Client: The target is a gamma-glutamylcyclotransferase family protein from Bacillaceae.

Target sequence: MHKVFVYGTLRKGGANEHYLKGATCISNRCWTYGELHDTGLGYPAIKEHPSTKVFGEIYVVDDDQLKLVDELEDYEEGGENNLYDRIKRTVYTNEGETEVFVYLGKNPLFEKSNLIESGDWMTYLQGE

Starting nanobody, numbered sequentially: QVQLVESGGGSVQAGGSLRLSCAASGSIYRVNPMGWYRQAPGKQRELVAAISIGGTTLYADFVKGRFTISRDNAKNTVYLQMNSLKPEDTAVYYCKANIQLDPDTPSQYIYWGQGTQVTVSS

This is the structural model for those sequences.
Amino acid sequence: MHKVFVYGTLRKGGANEHYLKGATCISNRCWTYGELHDTGLGYPAIKEHPSTKVFGEIYVVDDDQLKLVDELEDYEEGGENNLYDRIKRTVYTNEGETEVFVYLGKNPLFEKSNLIESGDWMTYLQGE
Amino acid sequence: QVQLVESGGGSVQAGGSLRLSCAASGSIYRVNPMGWYRQAPGKQRELVAAISIGGTTLYADFVKGRFTISRDNAKNTVYLQMNSLKPEDTAVYYCKANIQLDPDTPSQYIYWGQGTQVTVSS
């Protein structure tokens, strides 16, 4: 079982939430450091940044669901041309800190991206 | 039923050009984004280019200005113009589209085409 931080289309109410059906949500309001960018392709990406926040949710997934999420994020372990890298990093919840998998975007995703200043994809989609 | 149908693959010599097209058909409300991936034998399937419904483009670094993605929103069709082809571009090229079927739900589904072979001889 793996903990995964989701911050975009996989979030509750997002276009891809159905890929997490059956997974336990252990936090529906948490954050990690980074810049949230709208890629312009219908989904966001986190760019490394030491002081800004990206808000999201934590789900517990099995190995099969992790593979599905990897495919959605164009991530393959050991891959040279992944769109996202999956790394373990600290996510902050109301109950404290936990280390979970986070998908960070890679450079091509940011060439025509726009910063989402709120750090919150779901609020951004509502026009805020 | 939604289908993605690719065409335009084939064999060319290094330095040559090919134009791929992929049409999404069926009961479709919205397609966003559309894109091209490729997979050479024994390698990861990798993004080549993507384009949003609004025309925002993204290219993999290895493209280096040689390929151009475009789309016709009225036909739900995406194109890849490939110029200055190299032997390392040899792969099966797959069309990918994120499709919303129903205007009343936000759900999107990923569809892939069957793939079209591109072979570049030295």

Consultant: Every structure and every change in binding here is a prediction, with no measurement behind it.

Client: The starting design is our baseline. What happens with P to K at position 33? This CDR1 proline grazes the target's L41 and Y43.

Consultant: The mutant ranks far lower, and its placement on the target is unreliable. Lysine may be too long and charged for this spot, or the loop may miss proline's rigidity.

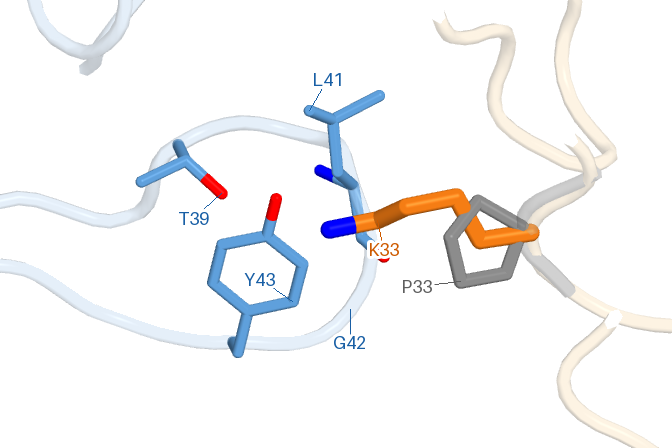
P to K at position 33 is overlaid on the baseline pose near target L41 and Y43, with the old side chain gray, the new one orange and target residues blue. Dashes in these pictures mark polar contacts in a single prediction; the text counts only contacts that most of the models share.

Client: What about N to T at position 32, S to D at 107 and Y to I at 109? The binder's N32 brushes target L41 and G42. In CDR3, S107 lightly meets target A15 and H18, and Y109 rests against H18.

Consultant: That is a large predicted loss, with no dependable binding mode. Removing an aromatic ring beside the histidine could matter, but the mutations cannot be judged separately.

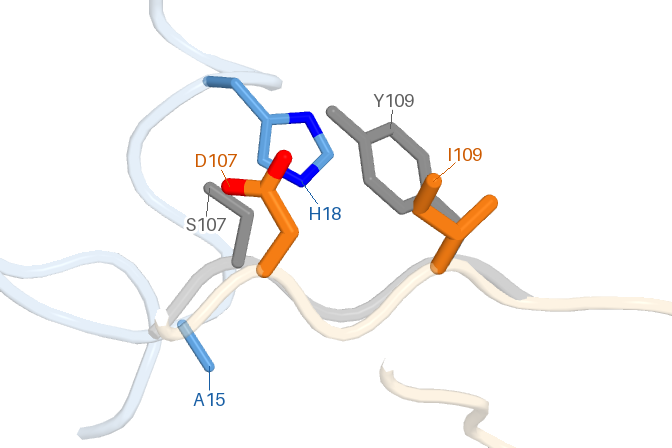
S to D at position 107 and Y to I at 109 are overlaid on the baseline pose beside target A15 and H18.

Client: Take I to W at position 51, L to Y at 58 and S to F at 107. In CDR2, I51 skims target L41, while L58 nestles against L41, P108 and L109. S107 sits at the edge of target A15 and H18.

Consultant: Computed binding goes down sharply, and the complex is poorly defined. All the replacements are bulkier, so crowding is plausible, though I cannot say where.

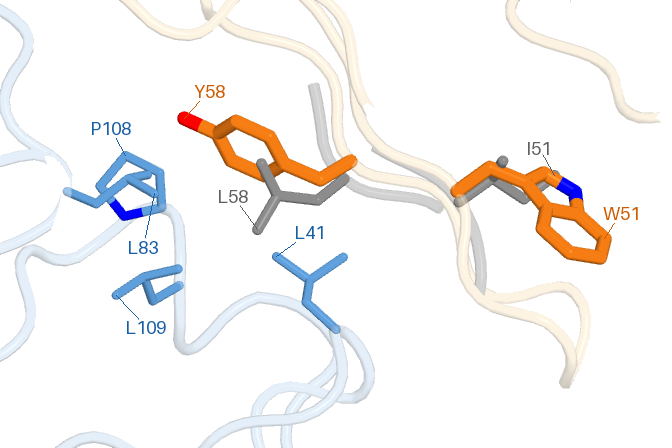
L to Y at position 58 and I to W at 51 appear with target L41, L83, P108 and L109.

Client: How about T to W at position 56, T to Q at 57 and Y to W at 109? T56 lies against target G40, T57 hydrogen-bonds to target K112, and Y109 contacts target H18.

Consultant: This mutant falls far down the ranking, without a trustworthy docking position. The tryptophans may not fit, or glutamine may miss the lysine, but neither explanation is isolated.

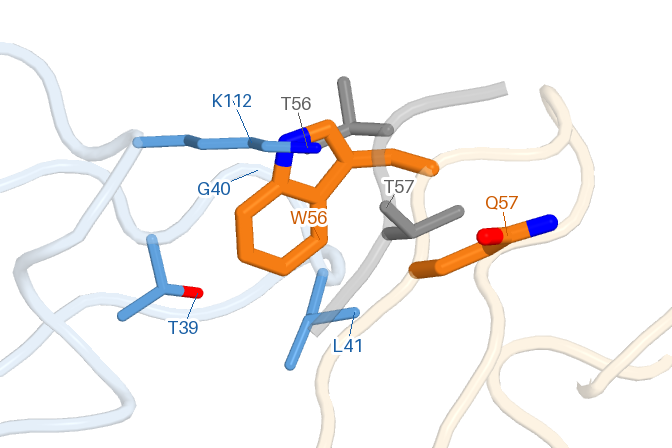
T to W at position 56 and T to Q at 57 appear with target T39, G40, L41 and K112.

Client: Consider N to Y at position 32, S to N at 107 and I to N at 110. N32 and S107 make only their glancing contacts, while I110 leans on target L72.

Consultant: The predicted loss is large, and the new contacts are uncertain. Polar asparagine would be a poor partner for that leucine, although either other mutation could be responsible.

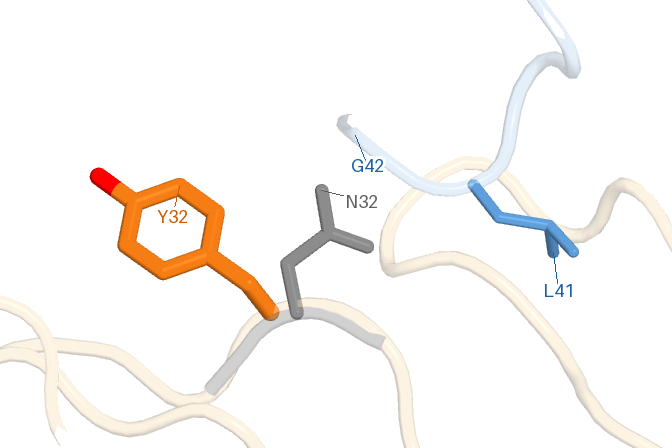
N to Y at position 32 is overlaid on the baseline pose near target L41 and G42.

Client: And P to Y at position 33, L to W at 58 and Y to T at 109? P33 borders target L41 and Y43, L58 meets the nonpolar patch of L41, P108 and L109, and Y109 touches target H18.

Consultant: It ranks far below the baseline, with no clear way of sitting on the target. Added bulk around target L41 and the missing ring at H18 are both possible causes.

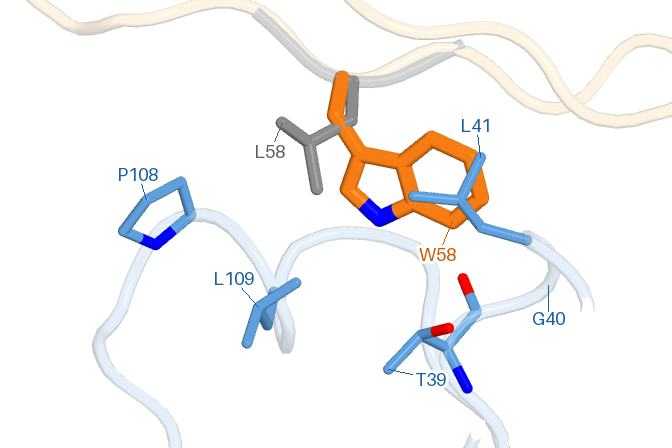
L to W at position 58 is overlaid on the baseline pose among target T39, G40, L41, P108 and L109.

Client: What does A to F at position 50 do alone? That CDR2 alanine touches target L41.

Consultant: Computed binding drops steeply, and the pose becomes doubtful. A hydrophobic partner should suit leucine, so I suspect the broad, rigid ring is the wrong shape for the space.

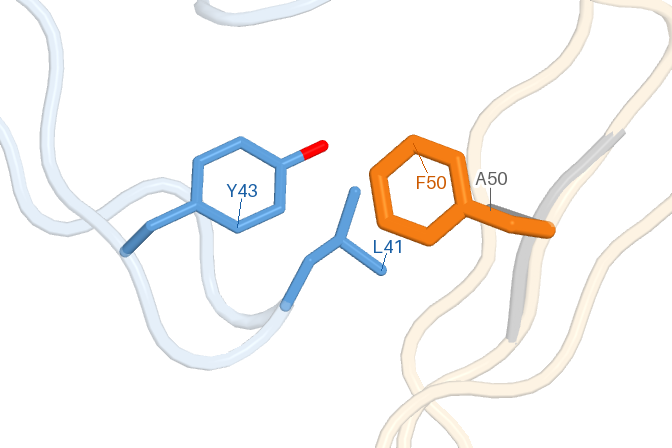
A to F at position 50 is overlaid on the baseline pose beside target L41 and Y43.

Client: What about S to I at position 107, where the serine just reaches target A15 and H18?

Consultant: A large predicted loss follows, leaving no credible arrangement to inspect. A branched, nonpolar side chain may suit this loop position less well than a small polar one.

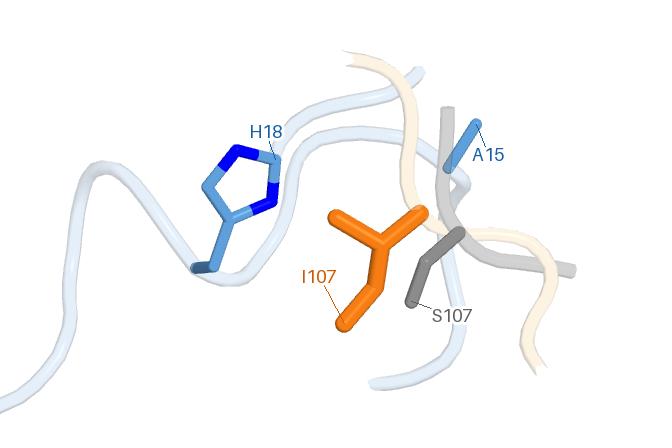
S to I at position 107 appears beside target A15 and H18.

Client: Suppose we take T to S at position 56. The threonine rests on target G40.

Consultant: The mutant ranks much lower and cannot be placed reliably. Serine keeps the hydroxyl but lacks the methyl group, which may help fill the interface. The contacts do not explain so large an effect.

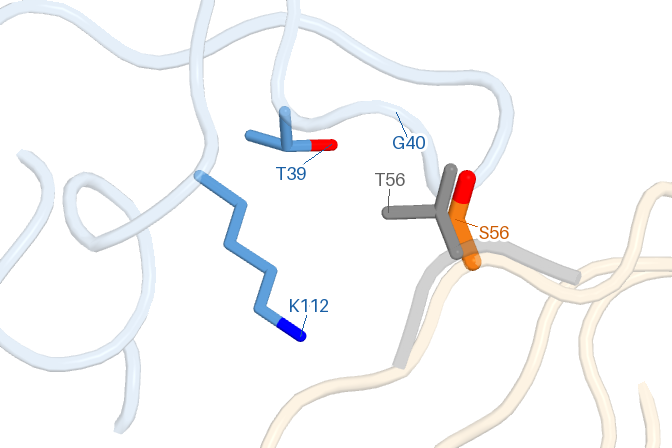
T to S at position 56 appears with target T39, G40 and K112.

Client: How do P to E at position 33, G to S at 54 and S to D at 107 fare? G54 has no consistent target contact. P33 skims target L41 and Y43, and S107 skims A15 and H18.

Consultant: Computed binding is essentially unchanged, so the baseline stays. E33 hydrogen-bonds to and lies against target Y43, D107 settles against target H18, and S54 still finds no steady partner. However, target D74 loses its hydrogen bond with the binder's Y37 and its salt bridge with K96. The gains and losses may cancel.

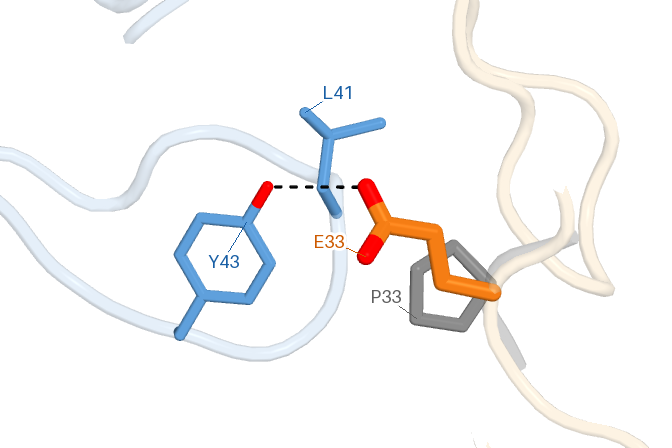
P to E at position 33 appears with target L41 and Y43.

Client: Now K to H at position 96, Q to I at 108 and I to Y at 110. K96 forms that salt bridge. Q108 touches target A15 and hydrogen-bonds through its backbone to A15 and H18, while I110 contacts target L72.

Consultant: The prediction is a heavy loss, with an unresolved binding mode. Histidine is shorter than lysine and mostly neutral, so it probably cannot keep the salt bridge, though the other mutations may contribute.

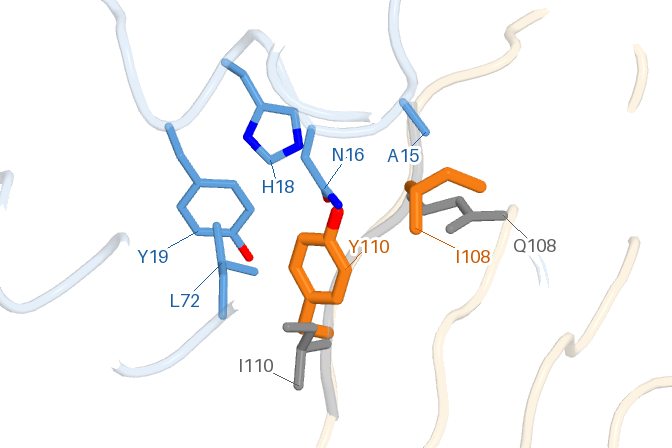
Q to I at position 108 and I to Y at 110 are overlaid on the baseline pose with target A15, N16, H18, Y19 and L72.

Client: What about P to E at position 33 by itself, replacing the proline that grazes target L41 and Y43?

Consultant: It ranks far lower, with no dependable fit. Glutamate was tolerated alongside S54 and D107, so its effect seems to depend on its companions. The hydrogen bond seen there does not establish that it helps.

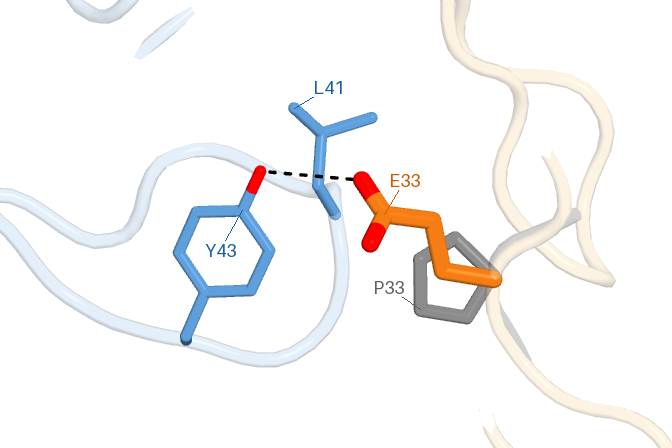
The lone P to E mutation at position 33 appears near target L41 and Y43.

Client: And L to F at position 58? The leucine sits against target L41, P108 and L109.

Consultant: Computed binding goes down a long way, and the placement is uncertain. Mutants containing tyrosine or tryptophan here also fell, but this one isolates the position. The patch seems to prefer leucine's shape to an aromatic ring.

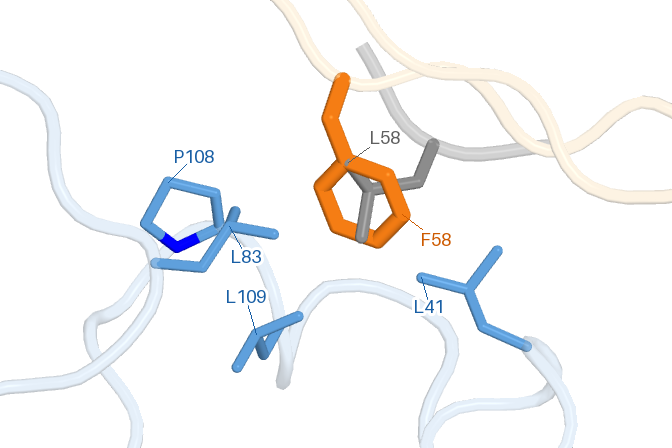
L to F at position 58 appears among target L41, L83, P108 and L109.

Client: What happens with T to D at position 57? The threonine hydrogen-bonds to target K112.

Consultant: That gives a large predicted gain, and the mutant becomes the baseline. D57 forms a salt bridge with K112 and also hydrogen-bonds to it through the binder's backbone. Pairing a negative charge with the lysine probably explains the improvement.

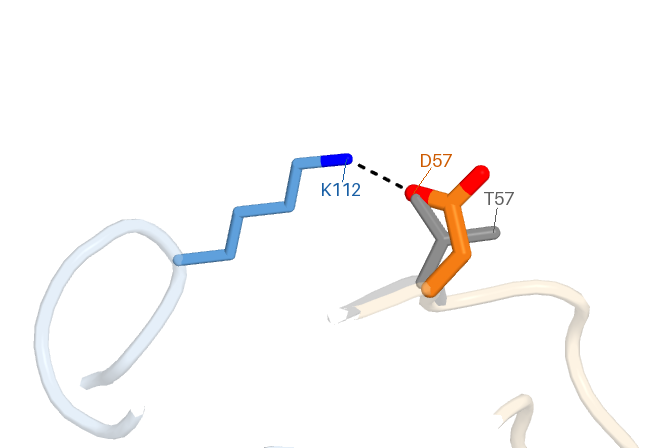
T to D at position 57 appears beside target K112.

Client: With D57 in place, take A to I at position 50, P to R at 106 and S to D at 107. In this baseline, A50 has no lasting target contact. P106 brushes target G13 and A15, and S107 brushes A15 and H18.

Consultant: The mutant ranks higher, so all of these mutations enter the baseline. I50 reaches target L41, perhaps fitting where phenylalanine's ring would not. R106 lies along target G13 and G14 and hydrogen-bonds to the G13 backbone, which glycine leaves accessible. D107 rests against target H18.

Elsewhere, the binder's Q44 gains a hydrogen bond to target E76, and L58 now contacts target K112. A closer overall fit seems likely, but no single mutation can take the credit.

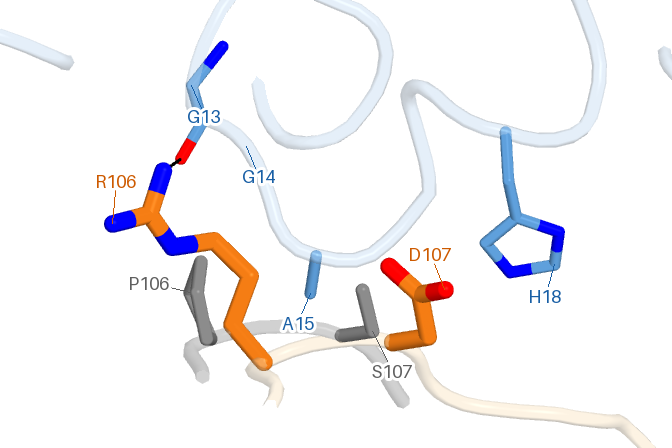
P to R at position 106 and S to D at 107 appear with target G13, G14, A15 and H18.

Client: From there, how about T to S at position 56, R to H at 106 and I to F at 110? T56 now lies against target K112, R106 holds the G13–G14 loop, and I110 touches target L72.

Consultant: It is a predicted loss, so the baseline stands. F110 contacts target Y19, E71 and L72, with a backbone hydrogen bond to Y19, and the binder's K96 gains a hydrogen bond to the target's E71 backbone.

But S56 only skims target G40, L41 and K112, and H106 gives up the glycines to graze A15. The hydrogen bonds from Q44 to target E76 and S52 to target G40 also vanish, as does L58's contact with K112. These losses probably outweigh the additions, so phenylalanine's own effect remains unknown.

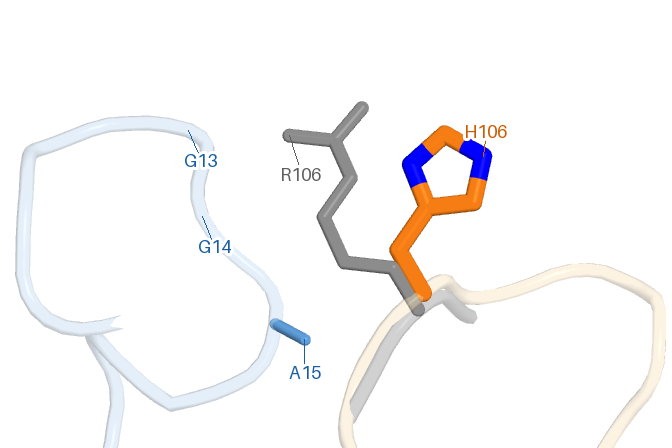
R to H at position 106 appears near target G13, G14 and A15.

Client: Which design is best overall?

Consultant: The one carrying A to I at position 50, T to D at 57, P to R at 106 and S to D at 107. It ranks far above the start, with a confidently predicted interface.

Final sequence: QVQLVESGGGSVQAGGSLRLSCAASGSIYRVNPMGWYRQAPGKQRELVAIISIGGTDLYADFVKGRFTISRDNAKNTVYLQMNSLKPEDTAVYYCKANIQLDPDTRDQYIYWGQGTQVTVSS

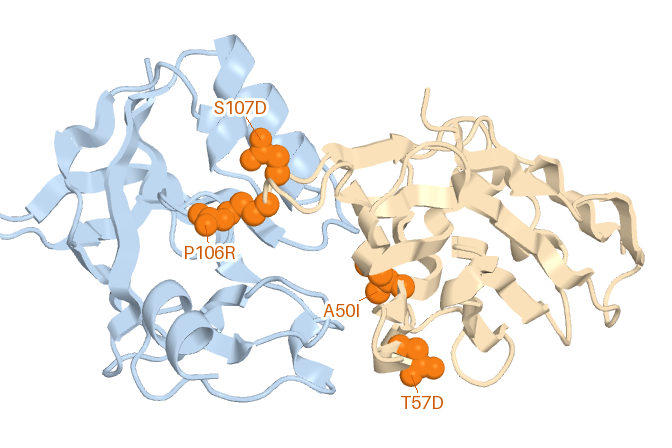
The final complex shows the target in pale blue, the binder in pale orange and the side chains that differ from the start as orange spheres.

Client: What does this target want from a binder?

Consultant: The predictions most clearly favor aspartate at binder position 57, facing target K112. They also favor aliphatic side chains, I50 and L58, around target L41, and R106 and D107 along the target's G13 to H18 stretch. I50, R106 and D107 are supported only as a group.

The modelled interface also relies on the binder's K96 and Y37 at target D74, Q108's backbone at A15 and H18, aromatic Y109 at H18 and nonpolar I110 at L72. Framework residues contribute too: Q44 and E46 hydrogen-bond to target E76 and N81, L47 touches L83, and K64 pairs with E111.

The predictions argue against phenylalanine at binder positions 50 and 58, isoleucine at 107, serine at 56, and a lone swap of P33 for lysine or glutamate. Overall, they favor matched charges and a close fit over added aromatic bulk.